The starting design is a 116-residue nanobody that sits against ribosome-binding factor A from Clostridia, using all three CDR loops and part of its framework.

Starting design: QVQLQESGGGLVQAGGSLRLSCVASGRTSSDYTTVWFRQAPGKERKFVAAIRKEYTAYAESVKGRFTISRDNAKNTVHLQMNSLKPEDTAVYYCHSYNIFDGPHYWGKGTQVTVSS

Target: MERIERISEEIKREISDIIQNELKDPRLSKLISITEVNVTKDLRYAKVYVSVMGSEEEKANSLEGLKSAAGFIRREIGRRVQLRYTPEIHFELDNSIERGAYITKLINETSAQNKGSKDPEDT

Backbone model:
Amino acid sequence: MERIERISEEIKREISDIIQNELKDPRLSKLISITEVNVTKDLRYAKVYVSVMGSEEEKANSLEGLKSAAGFIRREIGRRVQLRYTPEIHFELDNSIERGAYITKLINETSAQNKGSKDPEDT
Amino acid sequence: QVQLQESGGGLVQAGGSLRLSCVASGRTSSDYTTVWFRQAPGKERKFVAAIRKEYTAYAESVKGRFTISRDNAKNTVHLQMNSLKPEDTAVYYCHSYNIFDGPHYWGKGTQVTVSS
Repeated sequence: MERIERISEEIKREISDIIQNELKDPRLSKLISITEVNVTKDLRYAKVYVSVMGSEEEKANSLEGLKSAAGFIRREIGRRVQLRYTPEIHFELDNSIERGAYITKLINETSAQNKGSKDPEDT
Repeated sequence: QVQLQESGGGLVQAGGSLRLSCVASGRTSSDYTTVWFRQAPGKERKFVAAIRKEYTAYAESVKGRFTISRDNAKNTVHLQMNSLKPEDTAVYYCHSYNIFDGPHYWGKGTQVTVSS
């Protein structure tokens, strides 16, 4: 695993823990997950994609809560990951990746089941 | 290692009710998020309802009509569907995962058909 990928995965794990256990903002849905973290090669920025199960209002409120906590999250990442320079944290909602990844995973699961089962022609 | 099985689908008249069950065989916990999705013919799969611990969320189109609940003793998540409409016709899938990038588990789906 390349260094940037290891850093991205470590940040993803730590941000997930911070959101679940350290943030008390009522705007944050308890049904948040981090789908992807992309860190630039120079470590200046980390783009954090979030999925929120809920209404559009719940998604918007969660994004606002995360943005308002971005400074706190960045400080916690610096302490936990111990990077020489801690990336600036940018959150984005990920509705299309969530849908796309889910549909792709379903297609793969259906294909595996069809190898072991008889039959689409019964439809 | 965990397998999900949906049940409780069927044909029902508009205004009627159905109760779907998603049974997990294997170890889960209330910390897992369980989500119901539905897919109408020719449409993309859409979020319906989710539960984690005591927290719930619903799609706007089903609020007030559907209730998601969990029976931890039976490793079962239920979706109570009341006041059903023809537009609720779909295959309903359950999906379970842990927010810390744990395993994702899927069911095979159960058909719900609401006649007018």

The structures here are predictions and every binding outcome is inferred from them; nothing is measured. Numbering runs sequentially along each chain, not by an antibody scheme.

Binder V35, F47 and A50 gather around target M53. Binder R52 and Y55 meet target K30, and binder E44 lies against target R99. In CDR3, F100 rests on the target helix carrying S16, D17 and Q20, while D101 forms a salt bridge with target K12. Each design is made from the best so far, called the parent, and all mutations are in the binder.

Design 1. Is I51F/Y55Q/H104E a predicted gain, loss or wash?

Result: A loss. The parent's Y55 leans on target K30, I51 grazes target L31, and H104 has no stable partner. The variant cannot be placed reliably, so contacts cannot say which mutation is responsible. The starting design remains the parent.

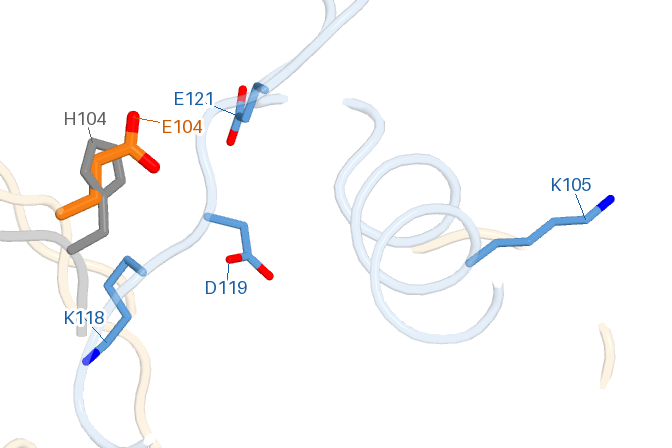
H104E, with the old side chain gray, the new one orange, and target K105, K118, D119 and E121 blue. Each close-up shows one of several predicted models, with close polar atoms joined by dashes; a bond that most other predictions lack is treated as absent in the text.

Design 2. Which word describes the predicted effect of T33I/Y55H/A57S on binding?

Result: Improvement, and a large one. In CDR1, I33 settles against target L31, which threonine only brushes. In CDR2, S57 adds a hydrogen bond to target E58, and H55 stays on target K30. The pose shifts, bringing binder F37 onto target M53 and E98 and letting binder R52 bond to target Q20. Better hydrophobic packing and the new hydroxyl plausibly both help, though neither is isolated. This becomes the parent.

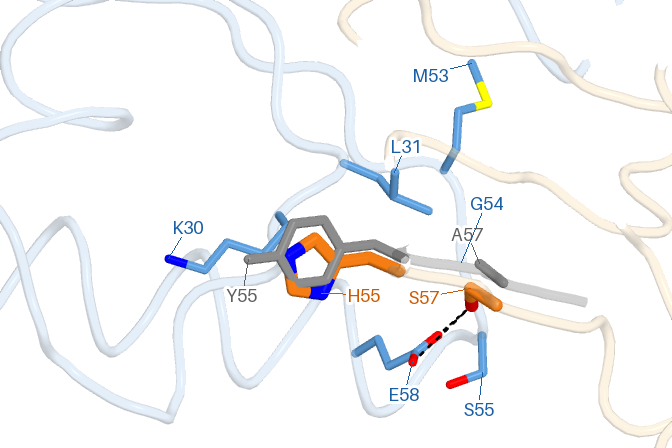
A57S and Y55H with target K30, L31, M53 and E58.

Design 3. Is Y97E expected to improve on the parent?

Result: No, it is a step backward. This CDR3 position trades aromatic packing on target I97 for a hydrogen bond to target S33. Binder H95 and W106 pick up contact with target I97, but in this loop the exchange apparently does not pay. The parent stays.

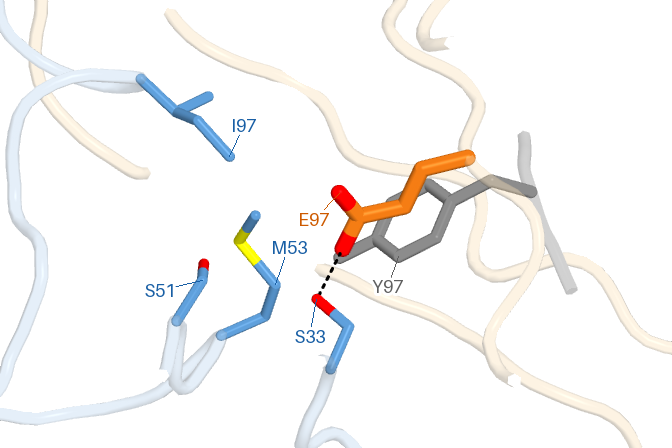
Y97E with target S33, S51, M53 and I97.

Design 4. If we introduce S57G/Y97I/I99V, does predicted binding go down?

Result: Yes, it drops, and the set is discarded. Glycine gives up the hydrogen bond to target E58, while the smaller side chains at binder 97 and 99 still reach target I97 and Q20. The missing bond is a reasonable suspect, but not a proven one.

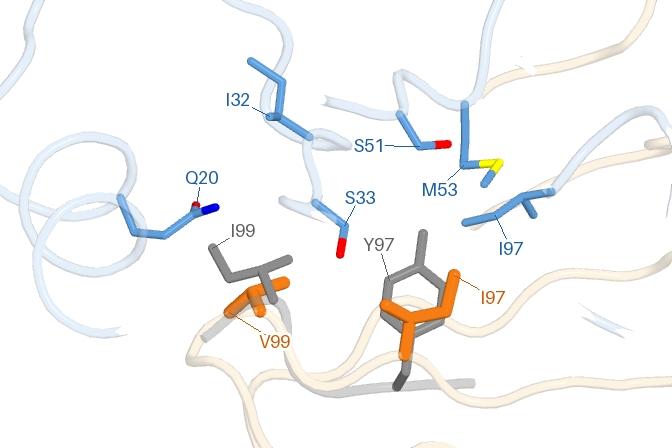
I99V and Y97I with target Q20, S33, M53 and I97.

Design 5. What does I33R/Y58L/H104L do to modelled binding?

Result: It becomes far weaker, with no dependable pose. In the parent, I33 touches target L31, Y58 skims target S55, and H104 lies on target I97 and Y102. A long, charged arginine probably suits the leucine contact poorly, although the other mutations may contribute. None is kept.

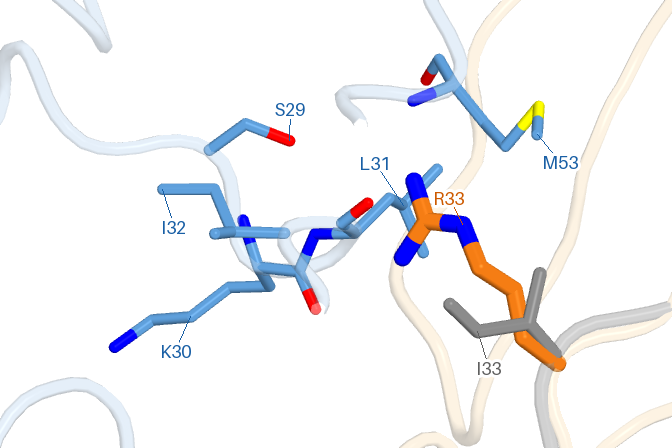
I33R, overlaid on the parent's pose, with target K30, L31, I32 and M53.

Design 6. What is the call on Y97E/G102Y: keep, cut or indifferent?

Result: Cut; predicted binding worsens. Binder E97 again swaps target I97 for S33. The pose shifts, and the new tyrosine reaches target E9 and K12, hydrogen-bonding to the former, where glycine has no lasting contact. These additions seem not to offset the swap.

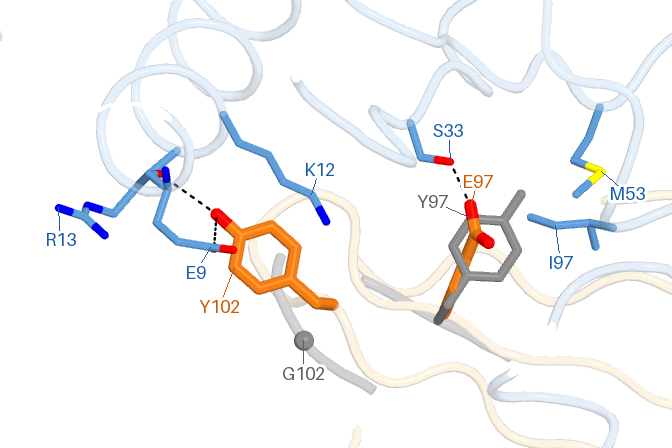
G102Y and Y97E, with the parent overlaid on the new pose, near target E9, K12, S33 and I97.

Design 7. A quick check on H55Q: gain, loss or wash?

Result: A predicted loss, so H55 stays. Both side chains lie against target K30, and the contacts do not explain the difference. A flat ring may support the lysine's long chain better than flexible glutamine does.

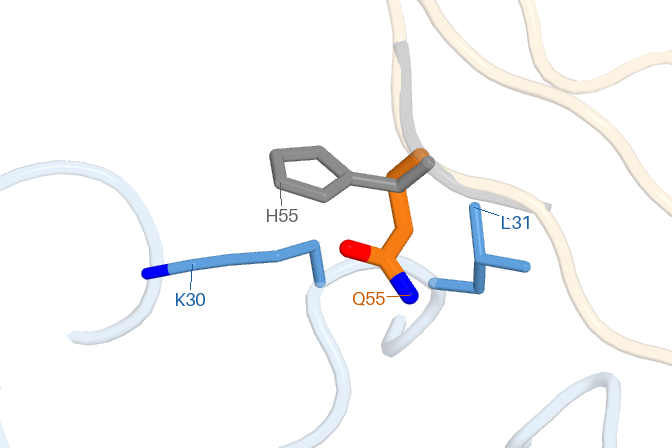
H55Q with target K30 and L31.

Design 8. What is the computed consequence of I33S/S57L?

Result: Decline, and a steep one. No reliable pose emerges, and the parent stands. The pair removes both the hydrophobic bulk facing target L31 and the hydroxyl bonded to target E58, which probably leaves each site with unsuitable chemistry.

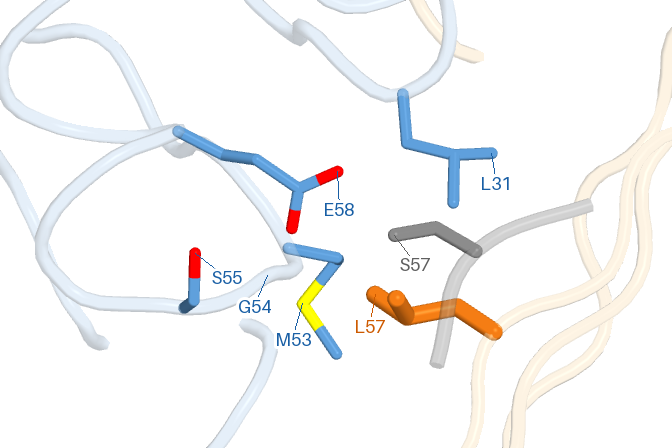
S57L with target L31, M53, G54, S55 and E58.

Design 9. Is H55P/Y97K predicted to bind better than the parent?

Result: No, it is a long step backward and is dropped. Proline still meets target K30, but binder K97 leaves target I97 and only grazes target S33 and I34. Lost aromatic packing and a backbone constrained by proline could both contribute.

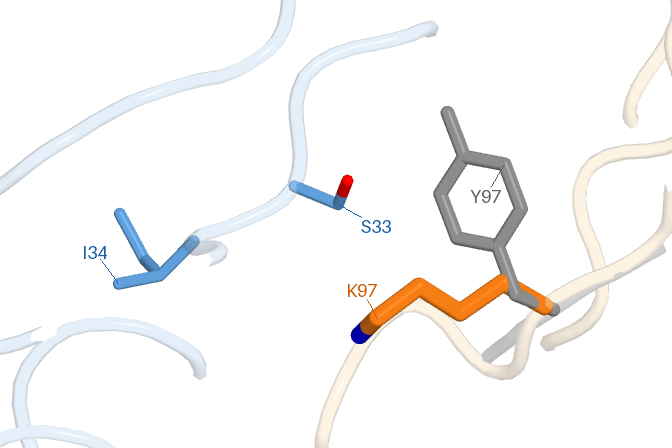
Y97K, with the parent overlaid on the new pose, near target S33 and I34.

Design 10. If we introduce I99V alone, does predicted binding go down?

Result: No, it goes up, and V99 is carried forward. Valine is one carbon smaller and keeps the contact with target Q20, so the contacts leave the gain unexplained. It does suggest that design 4 suffers from its other mutations.

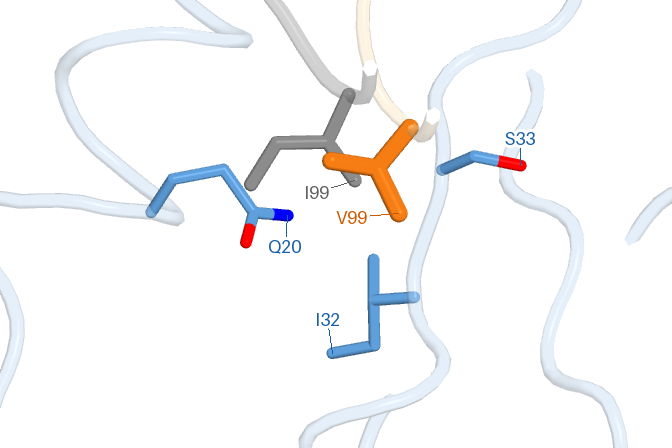
I99V with target Q20, I32 and S33.

Design 11. What consequence does T28I/F100Y have for modelled binding?

Result: It becomes stronger, and both mutations join the parent. Y100 keeps its ring against target S16 and Q20, and now, with a hydroxyl, hydrogen-bonds to target N21. Binder 28 has no steady partner before or after, making the tyrosine the likelier cause, though it is not tested alone.

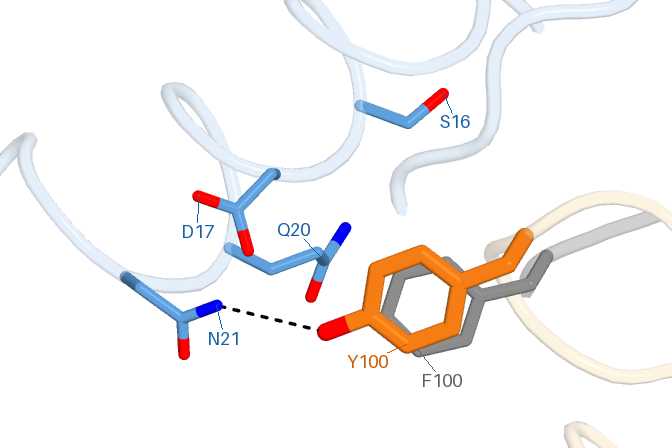
F100Y with target S16, D17, Q20 and N21.

Design 12. Keep, cut or indifferent on H55Y/S57A/Y58R?

Result: Cut; computed binding worsens. Y55 maintains contact with target K30, but A57 cannot hydrogen-bond to target E58, and R58 finds no stable partner. As in design 4, losing the serine hydroxyl is a plausible cost.

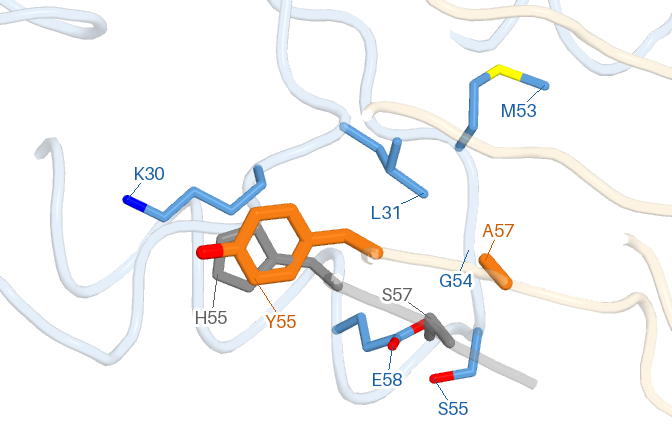
S57A and H55Y with target K30, L31, M53 and E58.

Design 13. Is G102Y/P103K a predicted gain, loss or wash?

Result: A large loss, so the parent stands. The tyrosine spreads over target S33, I34, T35 and I97, while K103, like the proline, makes no steady contact. Binder Y100 loses its hydrogen bond to target N21, and binder F47 its backbone bond to target E98. Accommodating the ring may disturb these existing interactions.

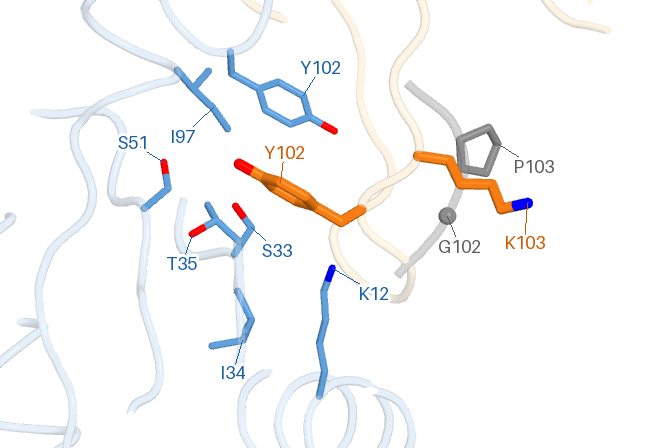
G102Y and P103K, with the parent overlaid on the new pose, near target S33, I34, T35 and I97.

Design 14. Which word sums up the predicted effect of Y97E/G102Y/P103K?

Result: Improvement, and this becomes the parent. Binder 97 leaves target M53 and I97 to bond with target S33, and binder Y102 covers target S33 and T35. In the shifted pose, binder I33 also reaches target I32, and Y100 gains a backbone bond to target S16.

Only Y97E separates this from design 13, so a mutation that hurts in designs 3 and 6 helps here. Perhaps removing one tyrosine makes room for the other on the target strand. Design 6 shows that the pair is not always enough: K103 or the intervening mutations appear to matter too.

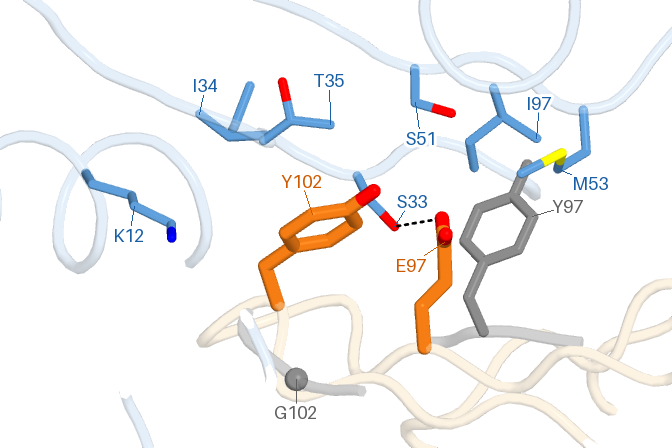
Y97E and G102Y with target S33, T35, M53 and I97.

Design 15. Is V99I/D101G/Y102T an improvement in predicted binding?

Result: No, it is far worse and is set aside. Threonine loses the tyrosine's hold on target S33 and T35. I99 still meets target Q20, and binder 101 remains marginal, but the pose moves and Y100 loses its backbone bond to target S16. A missing ring and a more flexible loop could both be involved.

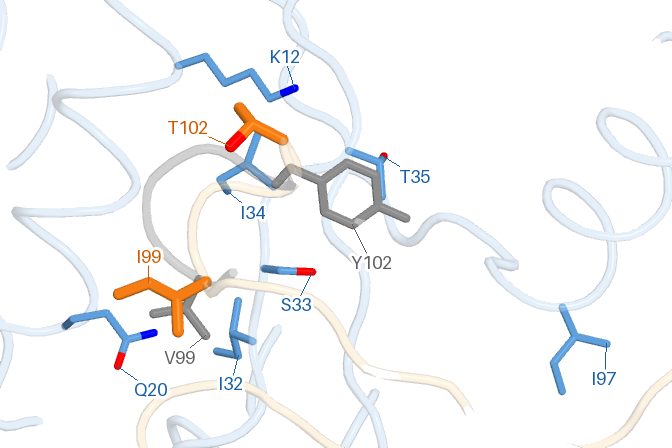
V99I and Y102T with target Q20, S33 and T35.

Design 16. With R52H/Y102M/H104Q, does modelled binding fall?

Result: Yes, sharply, and the parent stays. H52 bonds to the backbone of target K30 instead of reaching target Q20. M102 still covers target S33 and T35, and Q104 gains target I97, but the shifted binder loses the contact between its A50 and target M53. Arginine's reach may matter, though three mutations obscure the cause.

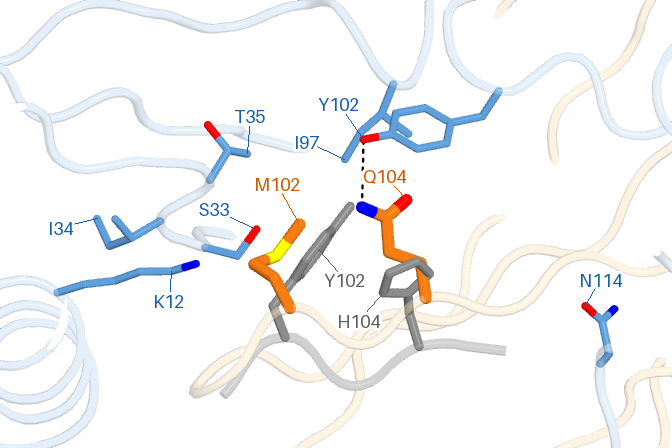
Y102M and H104Q with target S33, T35, I97 and N114.

Design 17. How does I33L/A50S/R52H affect expected binding?

Result: It becomes much weaker, and the variant, which has no trustworthy pose, is discarded. In the parent, I33 fits against target L31 and I32, A50 touches target M53, and R52 bonds to target Q20. Altered branching, added polarity and shorter reach could each disrupt this patch.

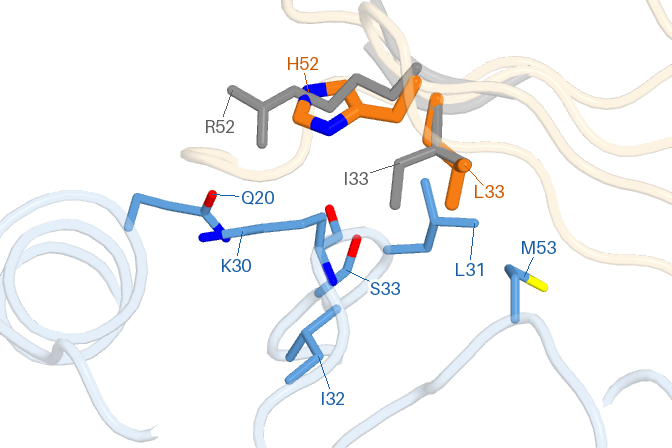
I33L and R52H, overlaid on the parent's pose, with target Q20, L31, I32 and M53.

Design 18. What is the call on I33T/H55Y/V99I: keep, cut or indifferent?

Result: Cut; predicted binding worsens. T33 only brushes target L31 and M53, giving up isoleucine's closer fit. Y55 adds contact with target L31 and I99 a backbone bond to target S16, but the pose shifts and Y100 loses its bond to target N21. This is consistent with a preference for isoleucine at binder 33.

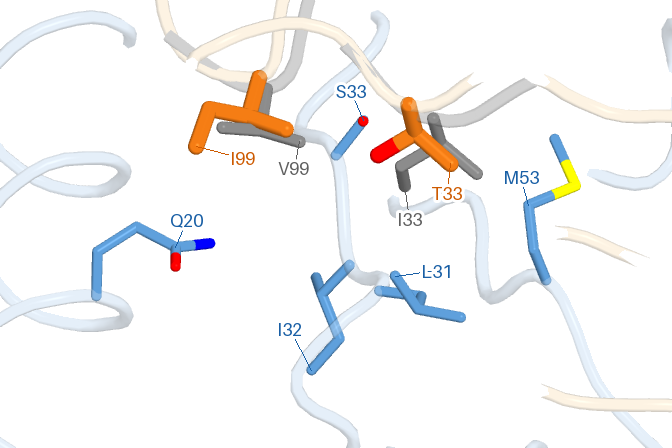
V99I and I33T with target Q20, L31, I32 and M53.

Design 19. A quick check on S57D/Y100H: gain, loss or wash?

Result: A large predicted loss, and neither mutation is kept. D57 replaces a hydrogen bond with a negative charge beside target E58, which should repel it. H100 merely grazes target Q20, where tyrosine engages target S16, D17, Q20 and N21. The pose shifts, and either mutation could be costly.

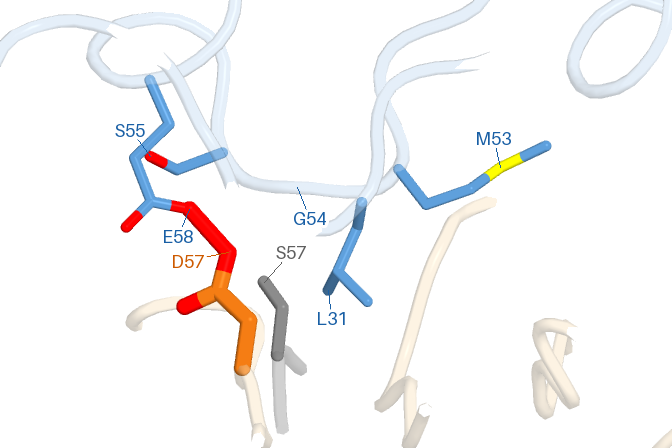
S57D with target L31, M53, G54, S55 and E58.

The best overall is design 14, predicted to bind far better than the start, with a confidently modelled interface. It carries T28I/T33I/Y55H/A57S/Y97E/I99V/F100Y/G102Y/P103K.

Final design: QVQLQESGGGLVQAGGSLRLSCVASGRISSDYITVWFRQAPGKERKFVAAIRKEHTSYAESVKGRFTISRDNAKNTVHLQMNSLKPEDTAVYYCHSENVYDYKHYWGKGTQVTVSS

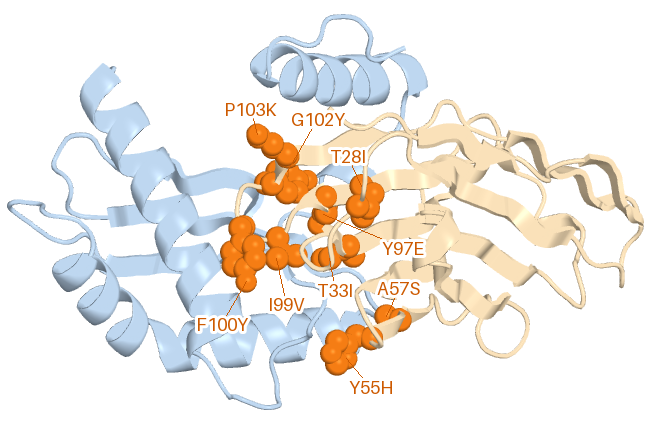
The final complex, with the target pale blue, the binder pale orange, and side chains that differ from the start as orange spheres.

The predictions favor a hydrophobic centre, with binder I33 on target L31 and I32, and binder V35, F37, F47 and A50 around target M53. Binder F37 and W106 cover target I97. In CDR2, they favor a small hydrogen-bond donor at 57 for target E58, histidine at 55 against target K30, and a long arginine at 52 reaching target Q20.

In CDR3, they favor compact V99 and the ring and hydroxyl of Y100 on the target helix from S16 to N21. Binder E97 and Y102 suit the target strand at S33 and T35, but pay off only together, in a design that also carries K103.

The modelled outcomes argue against polar or charged residues at binder 33, an acid or a missing hydroxyl at 57, and smaller replacements for the tyrosines at 100 and 102 once they are seated. Most of these preferences come from combined mutations, so each is best treated as a working inference that depends on its neighbours.